A phenylalanine on one strand of the target, a DUF1259 domain-containing protein from Bacillota, lay in a nonpolar patch shared with a neighbouring helix and bordered by arginines. A 64-residue minibinder was modelled against this site. All structures and binding effects described here were predicted, not measured.

Target: MSKTTNIIGGEVITAAPVCVVQRLRNIDATILGRRTRSPLALPFALSFENNIDGRTLNLGETVILQEEINRFLTALRRRGIIVTAVHNHWLFENPRLMYMHWENVGDPVKFARNSIEAAREARLF

Starting binder: MTIEEKLGLLSDEKFNEFLAGIIRLMMEAPPDPKMLDKADVALDDFIATGVFDKEKYRAILNSQ

Computed backbone of the complex, before any changes:
Amino acid sequence: MSKTTNIIGGEVITAAPVCVVQRLRNIDATILGRRTRSPLALPFALSFENNIDGRTLNLGETVILQEEINRFLTALRRRGIIVTAVHNHWLFENPRLMYMHWENVGDPVKFARNSIEAAREARLF
Amino acid sequence: MTIEEKLGLLSDEKFNEFLAGIIRLMMEAPPDPKMLDKADVALDDFIATGVFDKEKYRAILNSQ
């Protein structure tokens, strides 16, 4: 039996040091004309590591549609979260898939709550 | 004690267990301005028992 919790889809992720929680966005997308459900293409993911007295390095990544970007950016910035990247990954996708990354150092439960709330405010979920 | 202080007392294994579990439940739960307070209640229970009781904590996060 692994020492770690069951994090994604019933899978056990073995041993620290990085805690990852992920779900897939429900976007009907193709890459090179092929339908995808890949966690490389459609993630909403948070990771937490390097715990020092309850403060961790907190990272976020999500696939995002162009029309959602500024809403999510605004929601994250309103909550004091650093947005660090906005870019594409794929060349031949439909619809256009962009990716946003955000980060801070602090209370991981607060970061997770703020990330989820920002995503809902921006209508990612 | 704050959530941050309580988390700082956990071993790496227990920290990861609670964090992964509670965040998944937060993603399922409806929006709630008291979400951090509810997560704090769940954390107290987890510290006291050493067991991540998923259904108990789901009920806490979804409570009025």
């Amino acid at each position: 039996m692994s020492k770690t919790t069951n994090i994604i889809g019933g899978e056990v992720i073995t041993a620290a040091p990085v805690c990852v929680v992920q779900r897939l966005r429900n976007i009907d997308a193709t890459i090179l004309g092929r339908r995808t459900r890949s966690p490389l293409a459609l993630p909403f993911a948070l990771s937490f590591e390097n715990n020092i007295d309850g403060r961790t390095l907190n990272l976020g990544e999500t696939v995002i549609l162009q029309e959602e970007i500024n809403r999510f950016l605004t929601a994250l910035r309103r909550r004091g979260i650093i947005v660090t990247a906005v870019h594409n990954h794929w060349l031949f996708e439909n619809p256009r898939l962009m990716y946003m990354h955000w980060e801070n150092v602090g209370d991981p439960v607060k970061f997770a709550r703020n990330s989820i709330e920002a995503a809902r405010e921006a209508r990612l979920f | 004690m704050t959530i941050e202080e309580k988390l700082g007392l956990l071993s790496d294994e227990k920290f990861n267990e609670f964090l992964a579990g509670i965040i998944r439940l937060m993603m399922e739960a409806p929006p709630d301005p008291k979400m951090l307070d509810k997560a704090d209640v769940a954390l107290d229970d987890f510290i006291a028992t050493g067991v991540f009781d998923k259904e108990k904590y789901r009920a806490i996060l979804n409570s009025q």

That phenylalanine, F48, met L19 and I23 on the binder's second helix, while the first and third helices reached target P108, V109 and their neighbours. Each candidate carried mutations of the template, the best design so far. Below, mutated residues are the binder's and their contact partners are the target's.

The first candidate combined M27F, P31S and M35I. M27 had rested against target V21, R23, F44 and I116, loop residue P31 had grazed R120, and M35 had leaned on R113. Computed binding went up, and this became the template. F27 and I35 kept similar contacts, while S31 hydrogen-bonded to E117 and R120, a possible source of the gain.

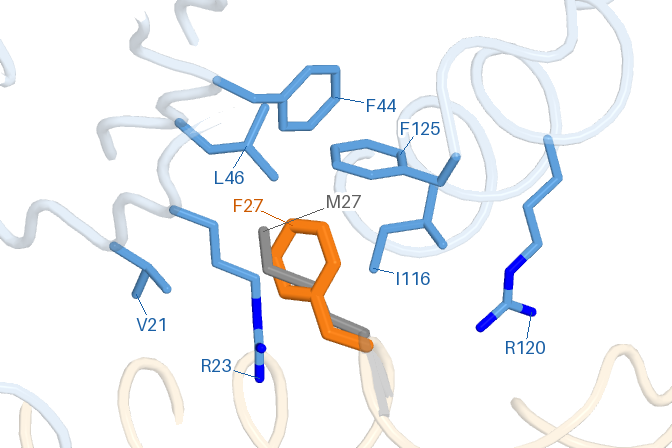
M27F beside target R23, F44 and I116, with the old side chain gray, the new one orange and target residues blue. Here and below, any dashes link polar atoms that lie close in one sampled model; the discussion ignores those that don't recur across predictions.

Next came E28P, L36F and K54R. Only L36, on the third helix, had steadily engaged the target, at V109, K110 and R113. The predicted loss was large, and no reliable pose emerged. Proline, lacking a backbone hydrogen-bond donor, may have disturbed the second helix.

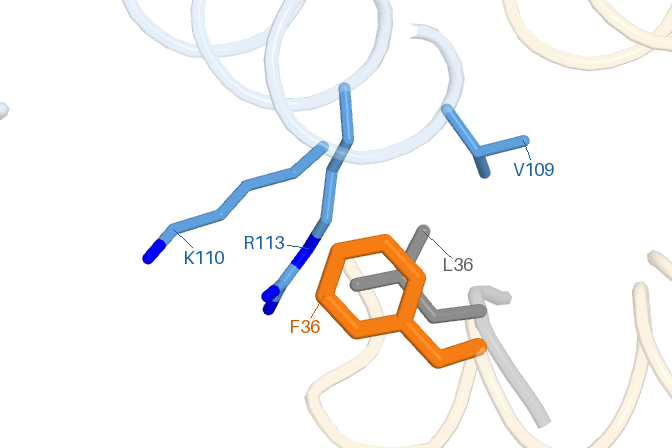
L36F with target V109, K110 and R113.

I23T, S31P and A39V altered an isoleucine touching target V21, F48 and A112, the hydrogen-bonding serine, and an alanine brushing V109. Computed binding held level, and the template stayed. T23 lost F48 and P31 lost the hydrogen bonds, but V39 settled against V109, perhaps compensating.

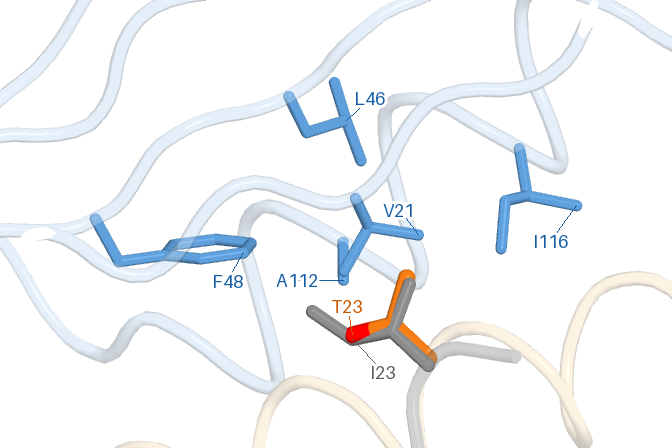
I23T with target V21, F48 and A112.

E28Q, L36D and A39W replaced an unengaged glutamate and two third-helix residues near target V109. By the model, this candidate was far less likely to bind. It could not be placed with confidence, so no contacts explain the loss.

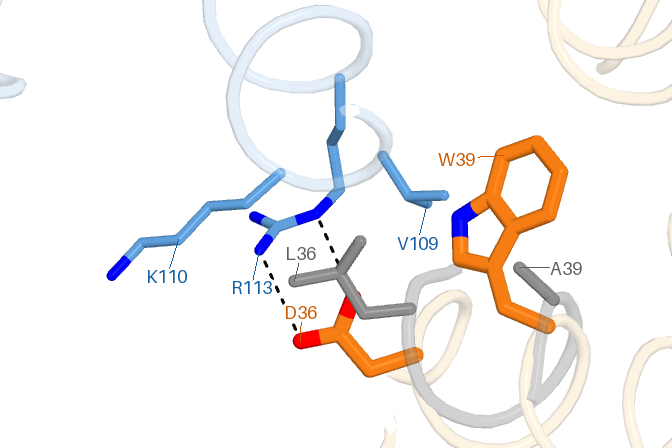
L36D and A39W with target V109, K110 and R113.

F15S, A20K and F27L all fell on the second helix. F15 had covered target N51, T56 and P108, A20 had skimmed C19 and V21, and F27 had met R23, F44 and I116. The modelled interface deteriorated. L27 kept those partners, but S15 scarcely reached N51 and binder L19 left C19 and F48, suggesting looser packing.

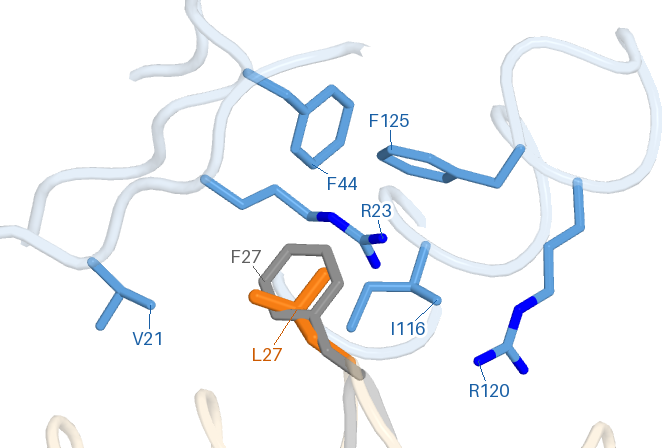
F27L with target R23, F44 and I116.

In L7F, F15R and I35A, the first two original residues had shared target P108, and the third had touched R113. Computed binding went down sharply. F7 added V109, R15 retained only N51, and A35 still met R113. These modest shifts did not explain so large a loss.

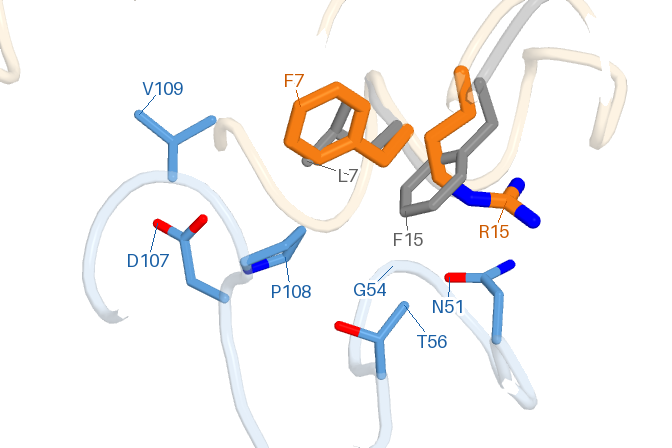
L7F and F15R with target N51, T56, P108 and V109.

F15R was also tried with R24E and E28D. F15 had lain across target N51, T56 and P108, R24 had grazed V21, and E28 had no steady partner. A predicted gain made this the template. R15 again retained only N51, but E24 and D28 both formed salt bridges with target R23. Charge pairing probably helped, although no mutation was tested alone.

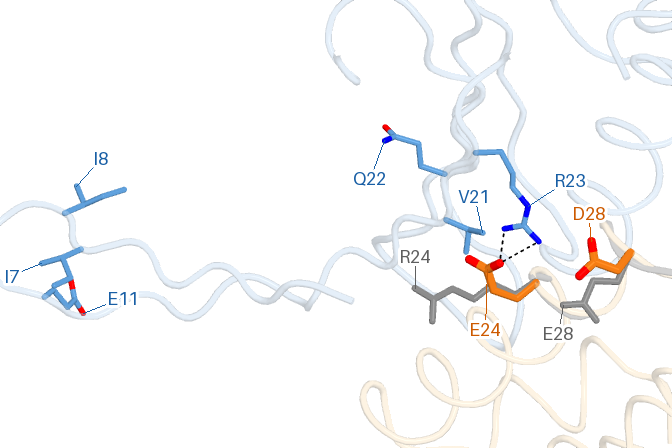
R24E and E28D with target V21, Q22 and R23.

L7K and D28R put positive charges where leucine had touched target P108 and aspartate had paired with R23. They were predicted to diminish binding greatly. K7 paired with D107, but the P108 contact and the bridge from position 28 vanished. The new ion pair apparently could not replace them.

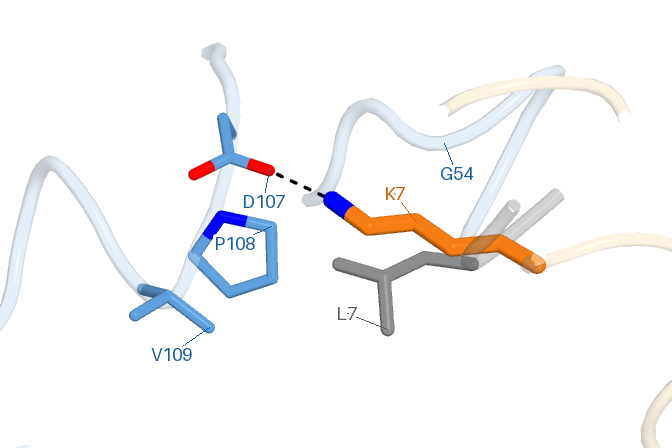
L7K with target D107, P108 and V109.

L19V, F27N and S31D followed. L19 had contacted target F48 and P108, F27 had spanned V21, R23, F44, I116 and F125, and S31 had bonded to E117. Computed binding fell steeply, with no dependable pose. Shortening one hydrophobic side chain and making another polar plausibly left the patch poorly covered.

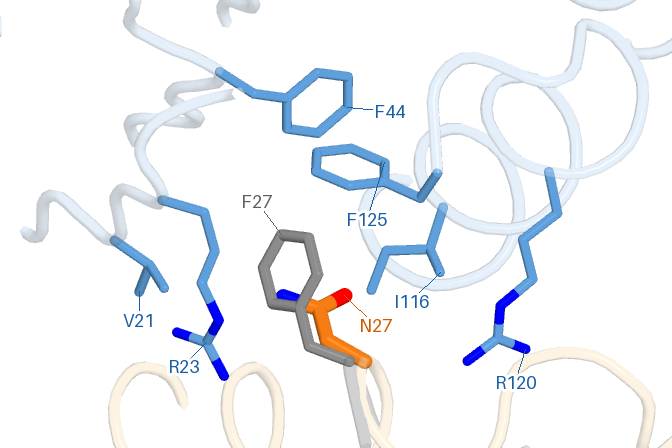
F27N laid onto the earlier design's pose, with target V21, F44, I116 and F125.

I23T, L36D and A39V revisited the isoleucine over target F48, the leucine along V109, K110 and R113, and the alanine near V109. Predicted binding was essentially unchanged, and the template was retained. T23 lost F48, while D36 formed a salt bridge with R113 and V39 covered V109, possibly dividing the leucine's role between them.

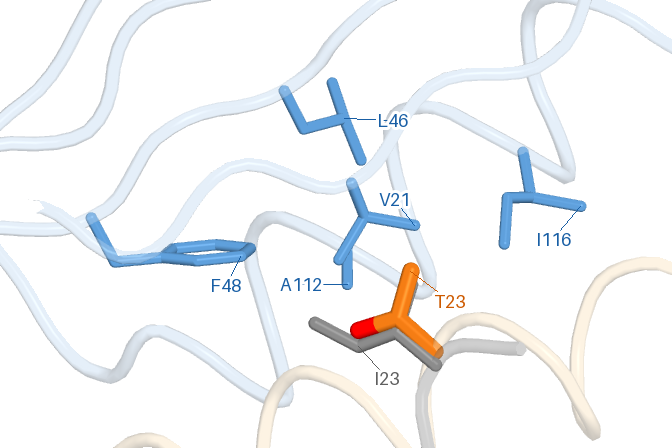
I23T with target V21, F48 and A112.

R15Q, E17V and L36S changed an arginine against target N51, an unengaged glutamate and that same leucine. A large predicted loss resulted, although Q15 hydrogen-bonded to N51 and S36 to R113. Nonpolar contact may have mattered more: position 36 left V109 with no valine at 39 to compensate, and binder L19 left F48.

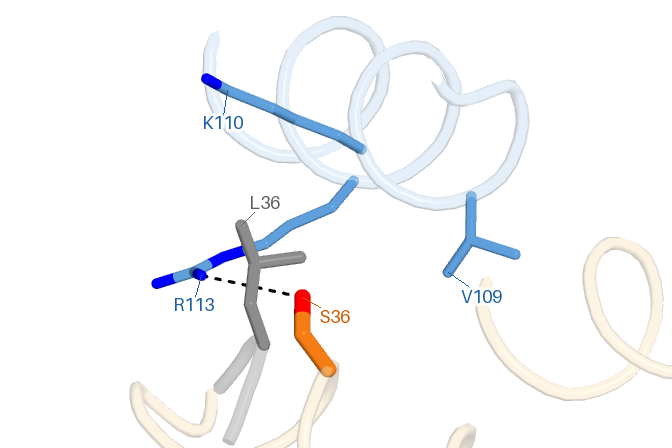
L36S with target V109, K110 and R113.

E24R and F27M restored two starting residues, replacing a glutamate paired with target R23 and a ring lying against F44 and I116. The modelled interface improved, and both were carried forward, although R24 now stood near the like-charged R23. M27 reached L46 and gained a backbone hydrogen bond with R23, while binder M26 added V109, A112 and I116. Flexible methionine may have let the helix seat more closely.

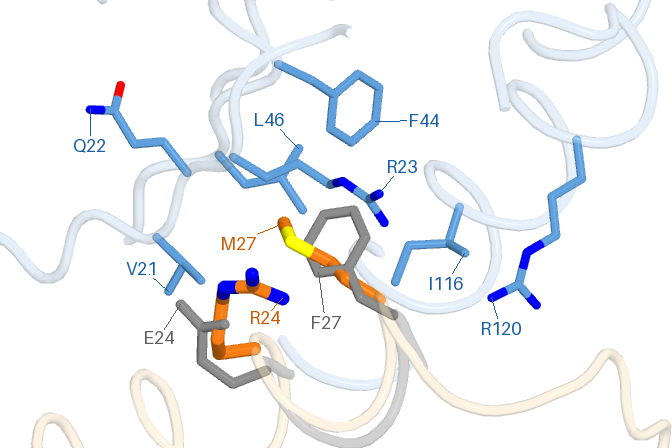
F27M and E24R with target V21, R23, F44 and L46.

I3H, L19E and D28S affected contacts with target V109, P108 and R23, respectively. The model rated binding far less likely and found no convincing pose. A carboxylate facing nonpolar surface would be costly, and serine could not preserve the salt bridge, so either may have contributed.

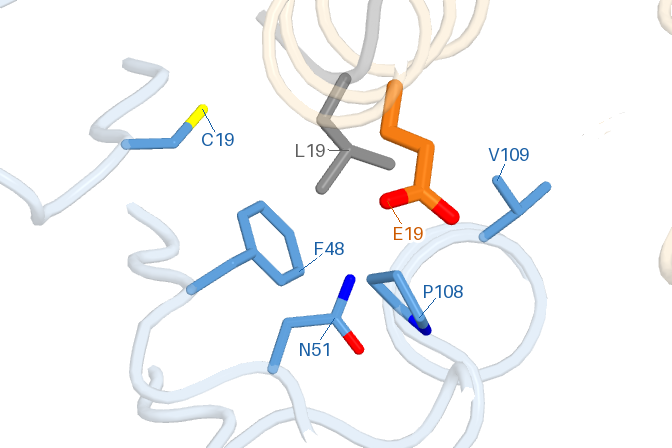
L19E with target C19, F48 and P108.

D28Q and L36F replaced the aspartate paired with target R23 and the leucine along V109, K110 and R113. Computed binding dropped substantially. F36 kept the leucine's partners and added D107, whereas Q28 merely brushed R120. The lost salt bridge was the likelier cause, though the ring could have shared responsibility.

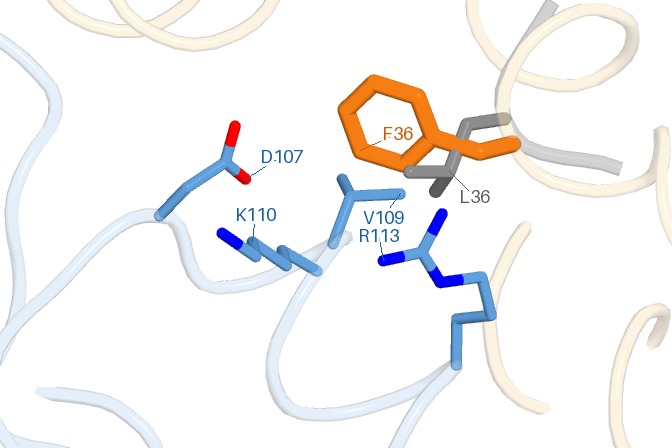
L36F with target D107, V109, K110 and R113.

Another candidate carried N16F, M26L and M27F. N16 had hydrogen-bonded to the backbone of target A16, M26 had covered V109, A112, R113 and I116, and M27 had reached F44 and L46. The modelled interface deteriorated markedly. F16 traded its hydrogen bond for contact with P17 and V18, L26 only skimmed the target helix, and F27 missed L46. Branched and aromatic shapes seemingly fitted less well than the methionines.

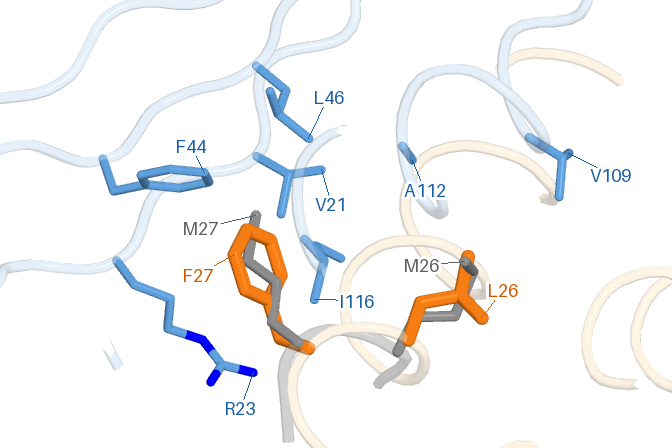
M27F and M26L with target F44, L46, A112 and I116.

E4R and M26F exchanged a glutamate beside target G54, R55 and D107 and the methionine lying along the target helix. Computed binding went down, despite a hydrogen bond from R4 to the D53 backbone. F26 missed A112 and binder M27 lost L46, suggesting that the ring hindered close seating.

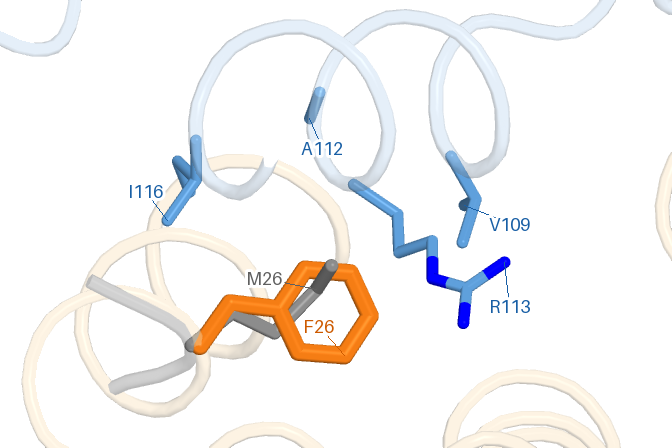
M26F with target V109, A112, R113 and I116.

I23L, S31T and L36Y changed residues that had met target V21, F48 and A112, grazed R120, and lined V109, K110 and R113, respectively. Predicted binding barely moved, and the template stood. L23 added L46 and I116, and Y36 hydrogen-bonded to D107. Binder M26 lost V109 and M27 lost V21, perhaps offsetting those additions.

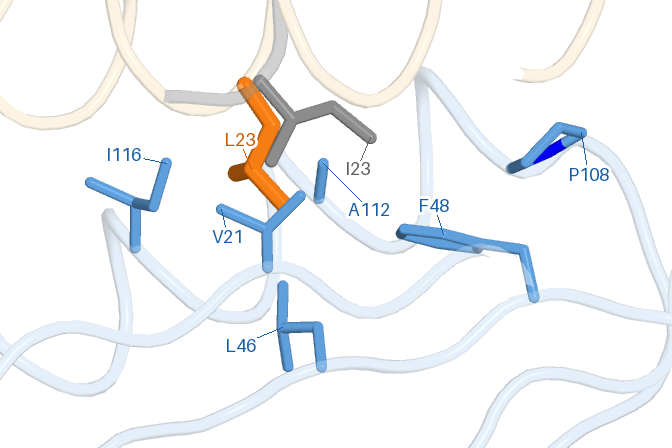
I23L with target V21, L46, F48 and I116.

R24W, I35E and L36E replaced an arginine against target V21 and two hydrophobic residues against R113. The outcome was a predicted loss. W24 leaned on R23, and both glutamates formed salt bridges with R113, but E35 approached E117 and E36 approached D107. Repulsion and lost V109 contact may have outweighed the bridges.

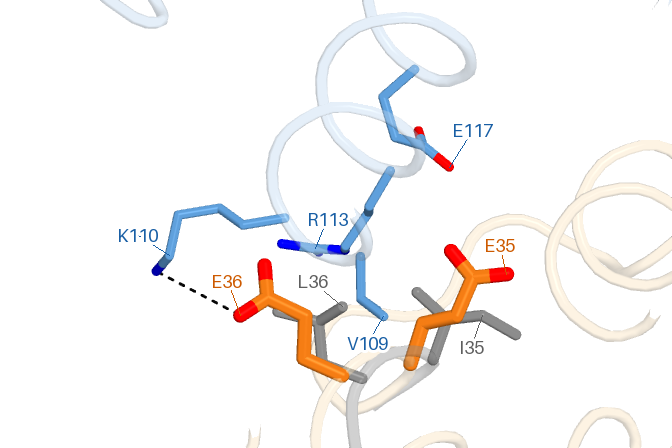
L36E and I35E with target V109, K110, R113 and E117.

E4W, L19H and R24P altered residues that had touched target G54 and R55, P108, and V21, respectively. They were predicted to diminish binding severely, and the pose was unresolved. A polar group at position 19 and a proline within the helix were both plausible causes.

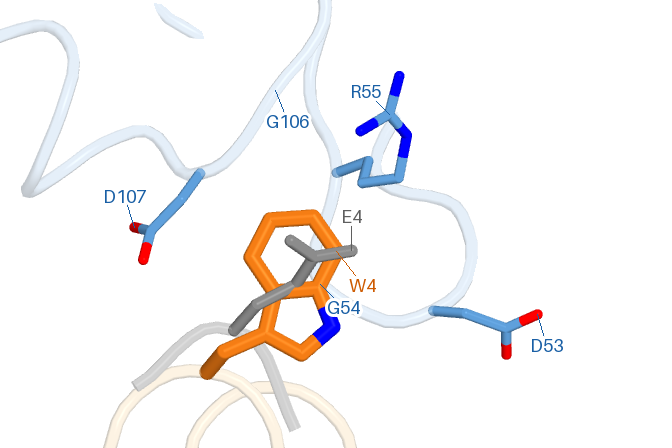
E4W with target G54, R55 and D107.

The best design was the template produced by E24R and F27M. It differed from the start by F15R, E28D, P31S and M35I, and showed a large predicted gain with a confidently modelled interface.

Final binder: MTIEEKLGLLSDEKRNEFLAGIIRLMMDAPSDPKILDKADVALDDFIATGVFDKEKYRAILNSQ

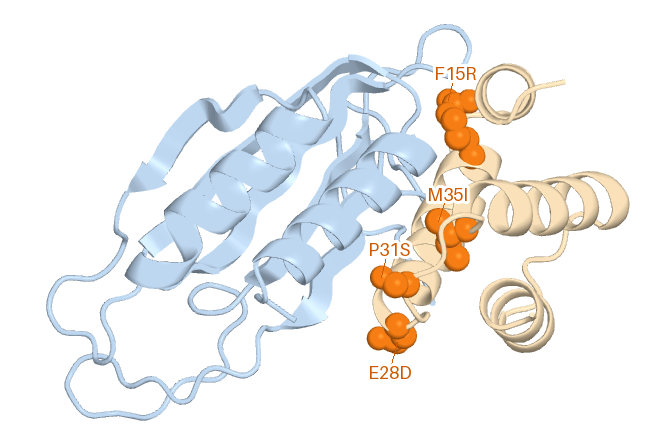
The final complex, with the target pale blue, the binder pale orange and side chains differing from the start as orange spheres.

The predictions favored a hydrophobic face on the binder's second helix: L19 against target P108, I23 over V21, F48 and A112, M26 along the target helix, and M27 reaching F44 and L46. Position 23 accepted threonine or leucine alongside other mutations, and phenylalanine served at 27 in earlier templates. Aliphatic I3, L7, I35 and L36 flanked this face, covering target P108, V109 and R113, although some combinations tolerated aspartate or tyrosine at 36.

At the rim, the predictions favored an aspartate at 28 paired with target R23, together with backbone hydrogen bonds from binder M27 and A29 to R120. They disfavored candidates that removed the acid at 28, replaced L7 or M26, made position 19 smaller or polar, or put proline in the second helix. Because mutations always came in groups, these preferences remain inferences, but new polar contacts seldom made up for lost nonpolar packing in the model.